Q: The target is an ABM domain-containing protein from the Terrabacteria group: MIVLVARYVTRPGMADRVEAAVREMITLSRQEEGCLRYEVNRSVERENEFLLYEVYRDEAALEAHRQSPHFRRIVQETIVPLLEQRERQFYRPVTP

The starting antibody Fv is: VH: QVQLQESGPGLVKPSETLSLTCTVSGFSHSYNFIHWVRQAPGKGLEWLGVIGTDGDTSYNTPFTSRLTISVDTSKNQFSLKLSSVTAADTAVYYCARIRDGAFAHWGQGTLVTVSS VL: EIVLTQSPDFQSVTPKEKVTITCRASQSVSTYLHWYQQKPDQSPKLLIKHASTLESGIPSRFSGSGSGTDFTLTINSLEAEDAATYYCQQNQGFPLTFGQGTKLEIK

Predicted complex (target, then binder):
């Protein structure tokens, strides 16, 4: 399992547009067989910040997500032009 | 202070691949976006695409088949490759960074001439 | 694609006069329109962001106005150093686009 944590910082005034785009991205990403979790949170303290929590079965599932038509249309063509910063960090689950 | 500097060969033959590097300094973190913009001699500015320090790209539509933008975060270097070039690709190439919603930081630009 | 059309393409002006440059978008860009100055052999320099906000360090003789599809850059009391090409740019929509430019020349 691969855990991906992302933080988006939007351009000024773009948070509502990014929120609208991620609503669609949540719905479509959760339909991917290899996407086990896709959660998006809007910061209560900073107007233009989002925290994404994503879980993929393996590297192939993550690659399938990145190759999907909805990733290209929503992430690359809609969200990225609205961002000033994006951080991504990968984790593996710690199990008992 | 963030500074951007483009580098690469000034002359490229038709049908070959144009290859440029943007070196970013004064950057304390590797999680940002770098844009590429070009300007043909005597012409206006044309946006080519953008890359995040995480490696994701977005390309302007006419360039999706020929343009590759990449990053080496260990060196804070961003690369542009444009394949199958013609004289129409002769331009000054800039890397640029958005701050507070607009292109506040630009490199000095590097001229690439496509000529046999 | 959102097309930005500037007017005029070229203008020869006298120092101390007021200069107005327009930018028209083919569809609404709200206030996500920015203005740049470019002198020969130099990189573009940001003047105005978000239609009307003056960038830090830019002289107050520069101002911007407009929203939606019609935008104006104004230079009050033109100075000789303002001879340059001026570009509008939008980032409301993908792809990002620039106007064709307006060249100002000083008499």
């Amino acid at each position: 399992m691969i855990v991906l944590v992302a933080r988006y910082v939007t351009r000024p005034g773009m948070a509502d547009r990014v929120e609208a785009a991620v609503r669609e991205m949540i719905t479509l990403s959760r339909q991917e067989e290899g996407c086990l979790r896709y959660e998006v949170n809007r910061s209560v303290e900073r107007e233009n910040e989002f925290l994404l929590y994503e879980v993929y079965r393996d590297e192939a599932a993550l690659e399938a997500h990145r190759q999907s038509p909805h990733f290209r249309r929503i992430v690359q063509e809609t969200i990225v032009p609205l961002l000033e910063q994006r951080e991504r960090q990968f984790y593996r689950p710690v199990t008992p | 202070q963030v500074q951007l500097q483009e580098s690469g060969p000034g002359l490229v033959k038709p049908s070959e691949t144009l290859s440029l590097t943007c070196t970013v300094s004064g950057f304390s973190h590797s999680y940002n976006f770098i844009h590429w913009v070009r300007q043909a001699p005597g012409k206006g500015l044309e946006w080519l695409g953008v890359i995040g320090t995480d490696g994701d790209t977005s390309y302007n539509t006419p360039f999706t088949s020929r343009l590759t933008i990449s990053v080496d975060t260990s060196k804070n270097q961003f690369s542009l490759k444009l394949s199958s070039v013609t004289a129409a690709d002769t331009a000054v190439y800039y890397c640029a960074r958005i701050r507070d919603g607009a292109f506040a930081h630009w490199g000095q630009g590097t001229l690439v001439t496509v000529s046999s | 694609e959102i097309v930005l059309t500037q007017s005029p393409d070229f203008q020869s002006v006298t120092p101390k006069e007021k200069v107005t440059i327009t930018c028209r978008a083919s569809q609404s860009v709200s206030t996500y329109l920015h203005w740049y100055q470019q002198k020969p052999d130099q990189s573009p320099k940001l003047l105005i962001k978000h239609a009307s906000t003056l960038e830090s360090g830019i002289p107050s003789r520069f101002s911007g106005s407009g929203s939606g599809t019609d935008f104006t850059l104004t230079i009050n009391s033109l100075e000789a150093e303002d001879a340059a090409t001026y570009y509008c740019q939008q980032n409301q929509g993908f792809p990002l686009t620039f106007g064709q430019g307006t060249k100002l020349e000083i008499k």

A: All structures and binding outcomes here are computed predictions, not measurements.

Q: I need a binder at least as good as the start. Does S to N at VH position 58, numbering each chain sequentially, clear that bar?

A: No, it is predicted to fall short. This CDR-H2 serine hydrogen-bonds to the backbone of target Q76. Asparagine is longer and may fit that spacing poorly, but the variant has no reliable pose to confirm it.

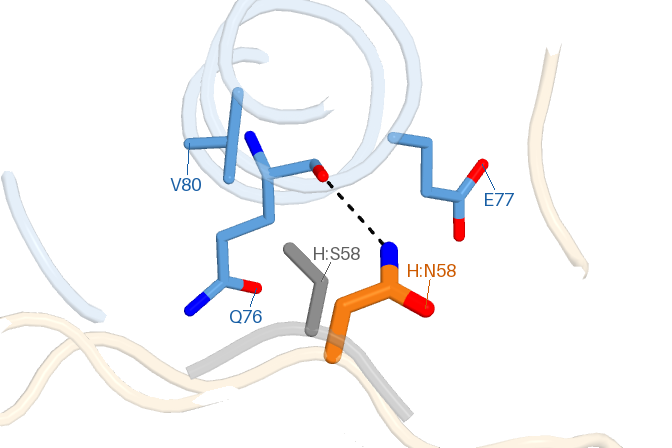
S to N at VH position 58, with the old side chain gray, the new one orange, and target Q76, E77 and V80 blue. Only one of the repeated predictions is pictured each time, with dashes for its possible hydrogen bonds; the description keeps to bonds found in a majority of the models.

Q: I only have budget for improvements. Does D to F at VH position 54 qualify?

A: It doesn't; predicted binding goes down. The CDR-H2 aspartate forms salt bridges with target R86 and R88. The variant's placement is uncertain, but phenylalanine has no charge to offer those arginines, which probably explains the loss.

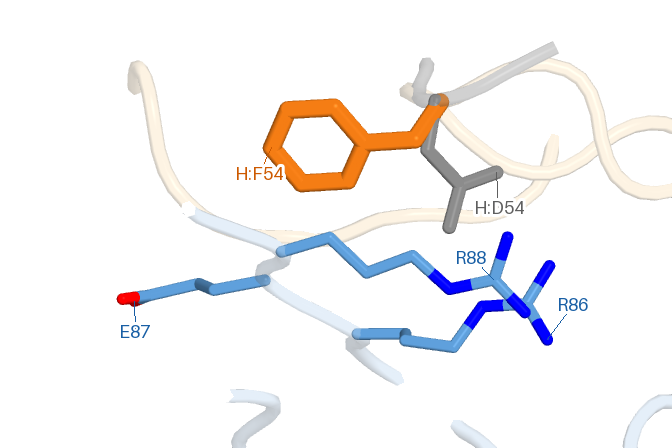
D to F at VH position 54, overlaid on the earlier pose beside target R86, E87 and R88.

Q: Would you keep or drop F to Y at VH position 33?

A: Drop it; modelled binding suffers. This CDR-H1 ring rests against target V80 and the stretch from L83 to R86. An added hydroxyl may crowd that site or be buried without a partner, though no dependable complex emerges.

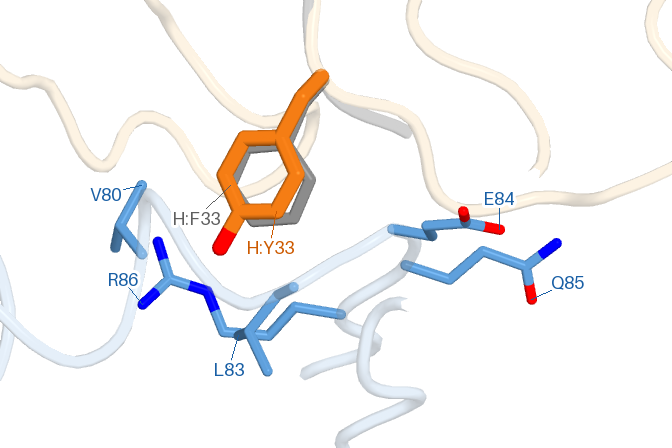
F to Y at VH position 33, overlaid on the earlier pose beside target V80 and L83 to R86.

Q: Does R to D at VH position 99 at least match the start?

A: No, it falls short in the prediction. The CDR-H3 arginine only grazes target E84, and the variant cannot be placed reliably. Repulsion between the two acids is plausible, but the contacts don't settle it.

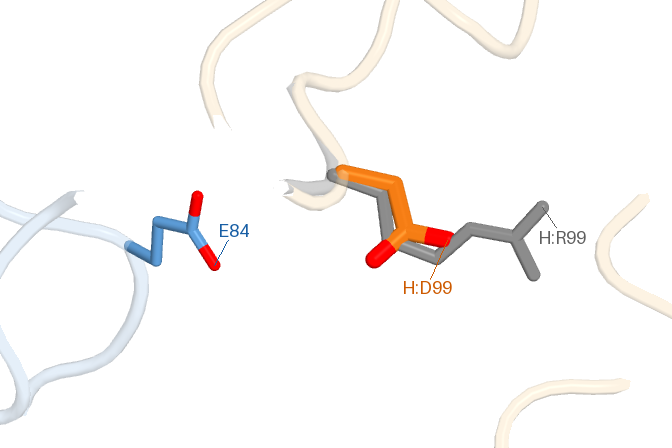
R to D at VH position 99, overlaid on the earlier pose beside target E84.

Q: Does G to E at VH position 101 earn a place in my budget?

A: It doesn't; expected binding drops. This CDR-H3 glycine hydrogen-bonds through its backbone to target E84. Glutamate adds bulk and negative charge near that acid, and either could hurt, although its geometry remains unresolved.

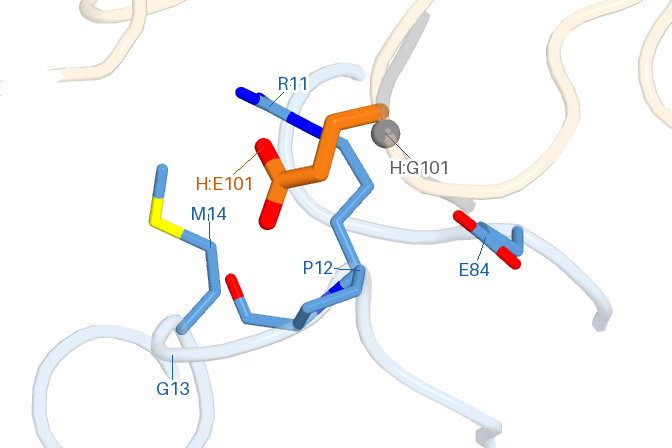
G to E at VH position 101, overlaid on the earlier pose beside target R11 to M14 and E84.

Q: Keep or drop H to Y at VL position 50?

A: Drop it; predicted binding weakens. The CDR-L2 histidine just brushes target P12, and the tyrosine variant has no trustworthy pose. So faint a contact doesn't explain the loss.

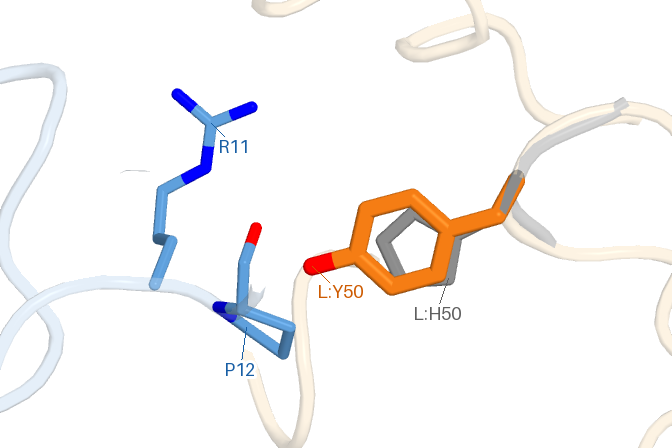
H to Y at VL position 50, overlaid on the earlier pose beside target R11 and P12.

Q: Does F to V at VL position 94 clear the bar set by the start?

A: Yes, and it is predicted to surpass it by far, so this becomes the working design. Despite its size, the CDR-L3 phenylalanine hardly meets target E77 and P81, whereas valine nestles against P81. Elsewhere, VH I98 gains packing with target R11, and VL Y32 with target G13. The compact side chain may let both chains seat more closely.

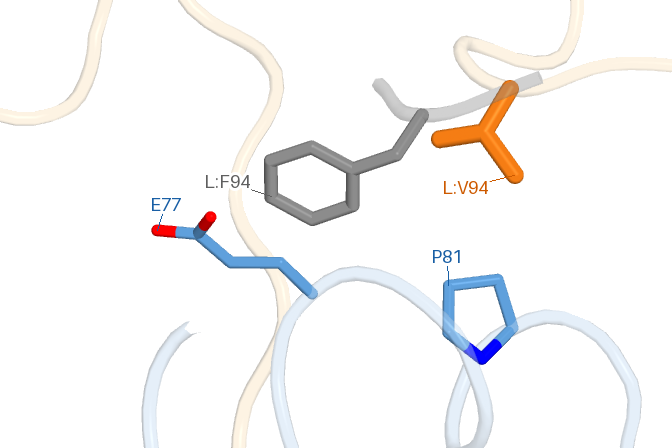
F to V at VL position 94, with target E77 and P81.

Q: Does Y to G at VH position 31 qualify as an improvement on that working design?

A: It qualifies; computed binding goes up, and the change is carried forward. The CDR-H1 tyrosine lies against target Q85, R86 and E87. Glycine trades that packing for a hydrogen bond between its backbone and that of R86, while VL Q92 gains a hydrogen bond to target R17. Removing the ring probably lets the loop approach the target strand.

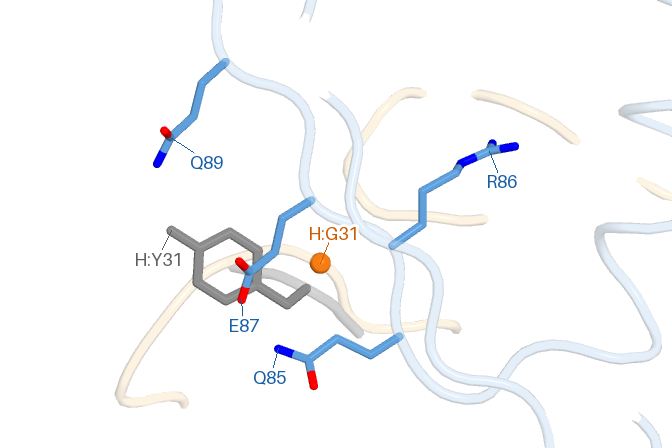
Y to G at VH position 31, with target Q85, R86, E87 and Q89.

Q: Would you keep F to M at VH position 33?

A: Drop it; binding is expected to suffer. Methionine still touches target V80 and L83 to Q85, but misses R86. VH D54 and D56 both lose their salt bridges to target R88, although D54 picks up other contacts there. With tyrosine also worse, the site seems to suit a plain, rigid aromatic ring.

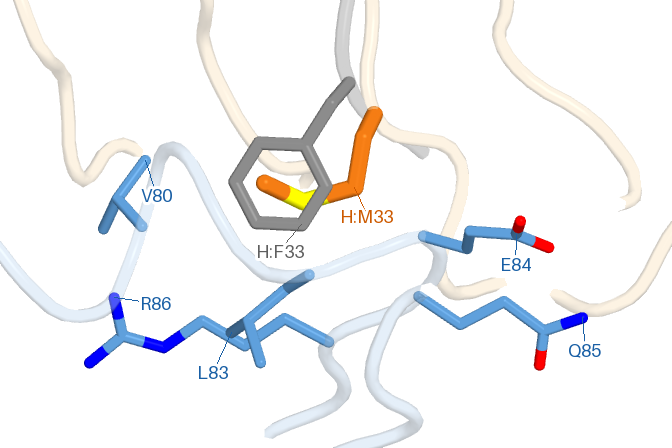
F to M at VH position 33, with target V80 and L83 to R86.

Q: Made on the current working design, does S to N at VH position 58 meet the bar?

A: Yes, predicted binding roughly matches, though serine stays. Serine now sits against target P81; asparagine instead hydrogen-bonds to the backbones of target Q76 and E77, while VH I98 loses its packing with target R11. These may cancel out. The same change is unfavorable in the first step, so its effect appears to depend on the surrounding design.

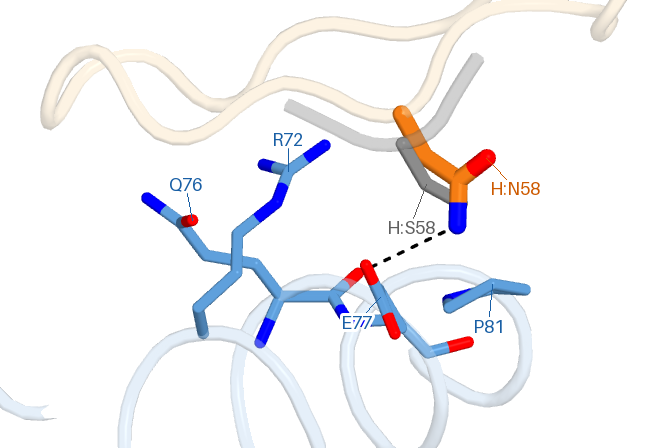
S to N at VH position 58, with target R72, Q76, E77 and P81.

Q: Is T to N at VH position 57 worth my budget?

A: It isn't; modelled binding is about flat. The CDR-H2 threonine already hydrogen-bonds to target R72. Asparagine does likewise and adds a bond through its backbone, without evident benefit, so threonine remains.

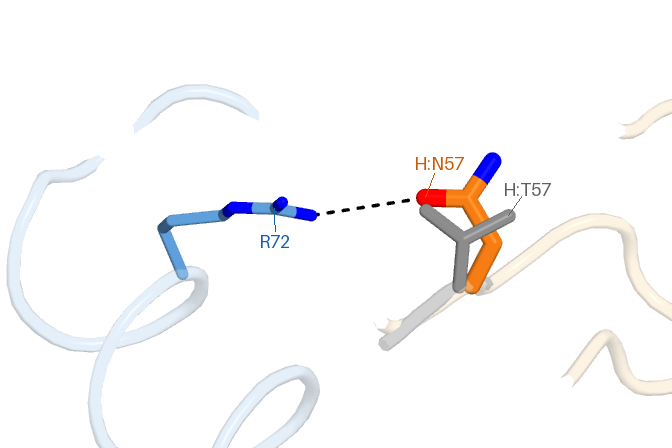
T to N at VH position 57, with target R72.

Q: Keep or drop I to N at VH position 98?

A: Drop it; predicted binding suffers badly. This CDR-H3 isoleucine packs against target R11 and E84, and the variant has no credible docking. Charged residues have hydrocarbon stems too, and these probably favor a nonpolar neighbor over an amide.

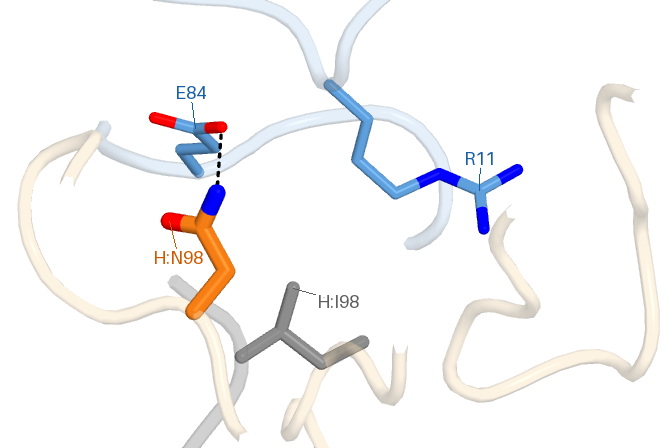
I to N at VH position 98, with target R11 and E84.

Q: Is N to Y at VH position 32 at least as good as the working design?

A: Yes, it is predicted to surpass it, and tyrosine is carried forward. Both residues make only glancing contact with target E84. The difference appears along CDR-H1, where VH H29 now packs against and hydrogen-bonds to target Q85. Tyrosine may therefore act indirectly, by shaping the loop.

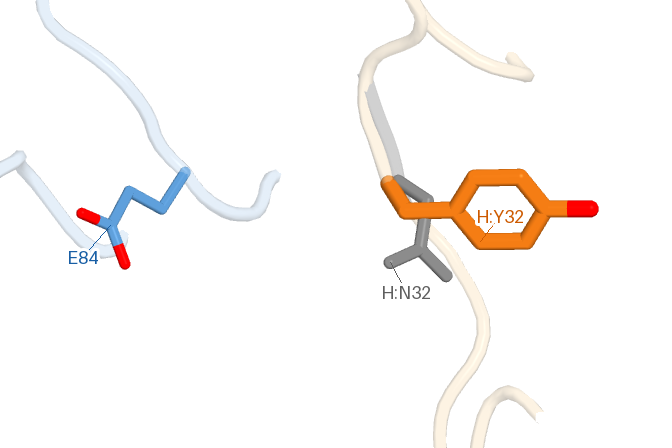
N to Y at VH position 32, with target E84.

Q: Does D to S at VH position 56 qualify for the budget?

A: It doesn't; computed binding falls sharply. The CDR-H2 aspartate forms salt bridges with target R86 and R88 and leans on target F71 and Q76. The variant's pose is uncertain, but short, neutral serine cannot replace those bridges. As at VH position 54, charge seems important.

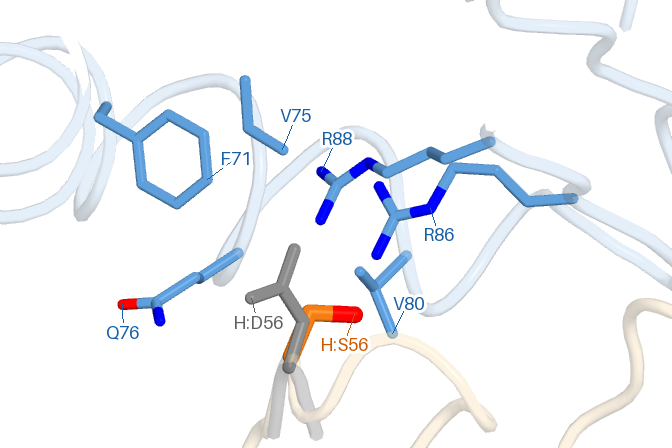
D to S at VH position 56, overlaid on the earlier pose beside target F71, Q76, R86 and R88.

Q: Would you keep G to S at VH position 101?

A: Drop it; expected binding declines. Serine preserves the backbone bond to target E84 and adds a hydrogen bond to target R11. However, VH I98 loses its packing with R11, and VL Q92 loses a hydrogen bond to target R17. The new bond apparently costs more than it brings.

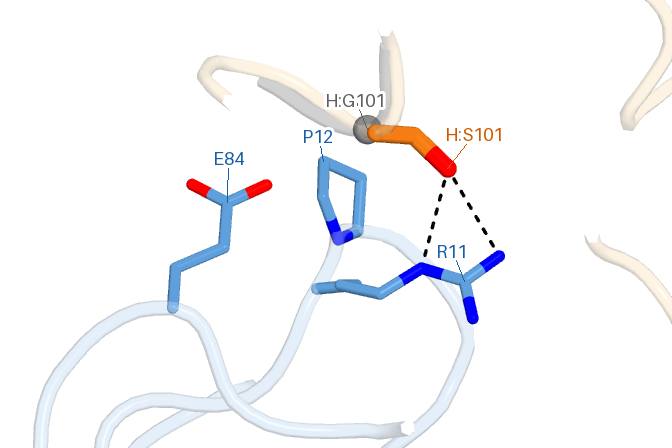
G to S at VH position 101, with target R11, P12 and E84.

Q: Does G to D at VH position 101 clear the working design's bar?

A: No, it is predicted to fall far short. Aspartate keeps the backbone bond to target E84 and forms a salt bridge with target R11, yet VH I98 again loses its R11 packing. Glutamate, serine and aspartate all fare worse than glycine, suggesting little room for a side chain or a need for glycine's flexibility.

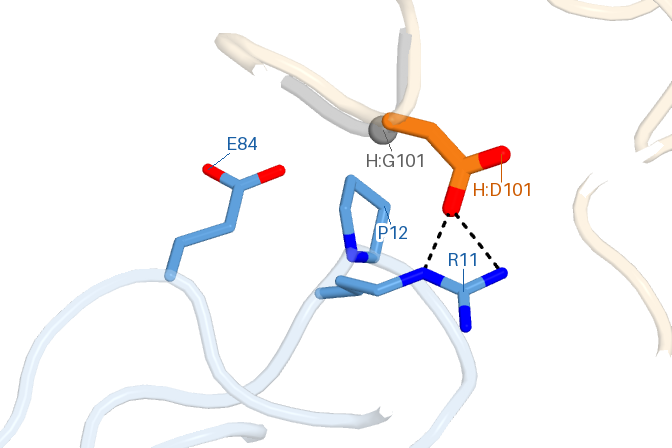
G to D at VH position 101, with target R11, P12 and E84.

Q: Which design ranks best overall?

A: The one combining F to V at VL position 94, Y to G at VH position 31 and N to Y at VH position 32. It has a confidently modelled interface and is predicted to bind far better than the start.

Its sequence is: VH: QVQLQESGPGLVKPSETLSLTCTVSGFSHSGYFIHWVRQAPGKGLEWLGVIGTDGDTSYNTPFTSRLTISVDTSKNQFSLKLSSVTAADTAVYYCARIRDGAFAHWGQGTLVTVSS VL: EIVLTQSPDFQSVTPKEKVTITCRASQSVSTYLHWYQQKPDQSPKLLIKHASTLESGIPSRFSGSGSGTDFTLTINSLEAEDAATYYCQQNQGVPLTFGQGTKLEIK

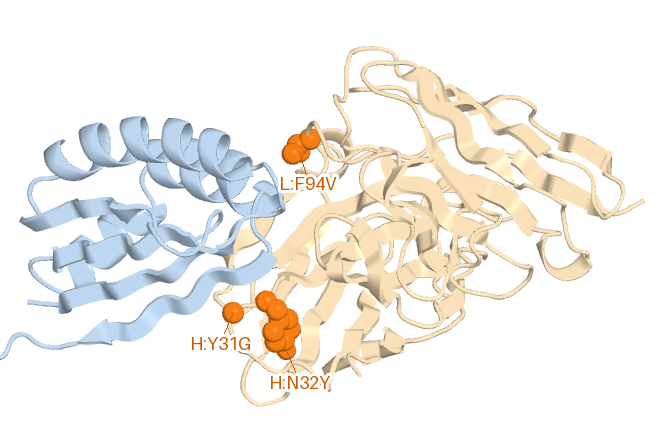
The whole final complex, with the target pale blue, the binder pale orange, and side chains that differ from the start as orange spheres.

Q: What does this target want from a binder?

A: The predictions favor aspartates at VH 54 and 56 facing target R86 and R88, phenylalanine at VH 33 against target V80 and L83 to R86, and nonpolar isoleucine at VH 98 against target R11 and E84. They favor small residues where the partners come close: glycines at VH 31 and 101 for backbone hydrogen bonds, and valine at VL 94 against target P81. Tyrosine at VH 32 seems to help indirectly. VL Y32, N91 and Q92 supply hydrogen bonds to target G13, R11 and R17, though no step tests them.

Asparagine is tolerated at VH 57 and, depending on context, at VH 58. The predictions argue against removing either acidic anchor, making VH 98 polar, reversing the charge at VH 99, or putting tyrosine at VL 50. They also disfavor polar or acidic side chains at VH 101, even ones that make a new bond to the target.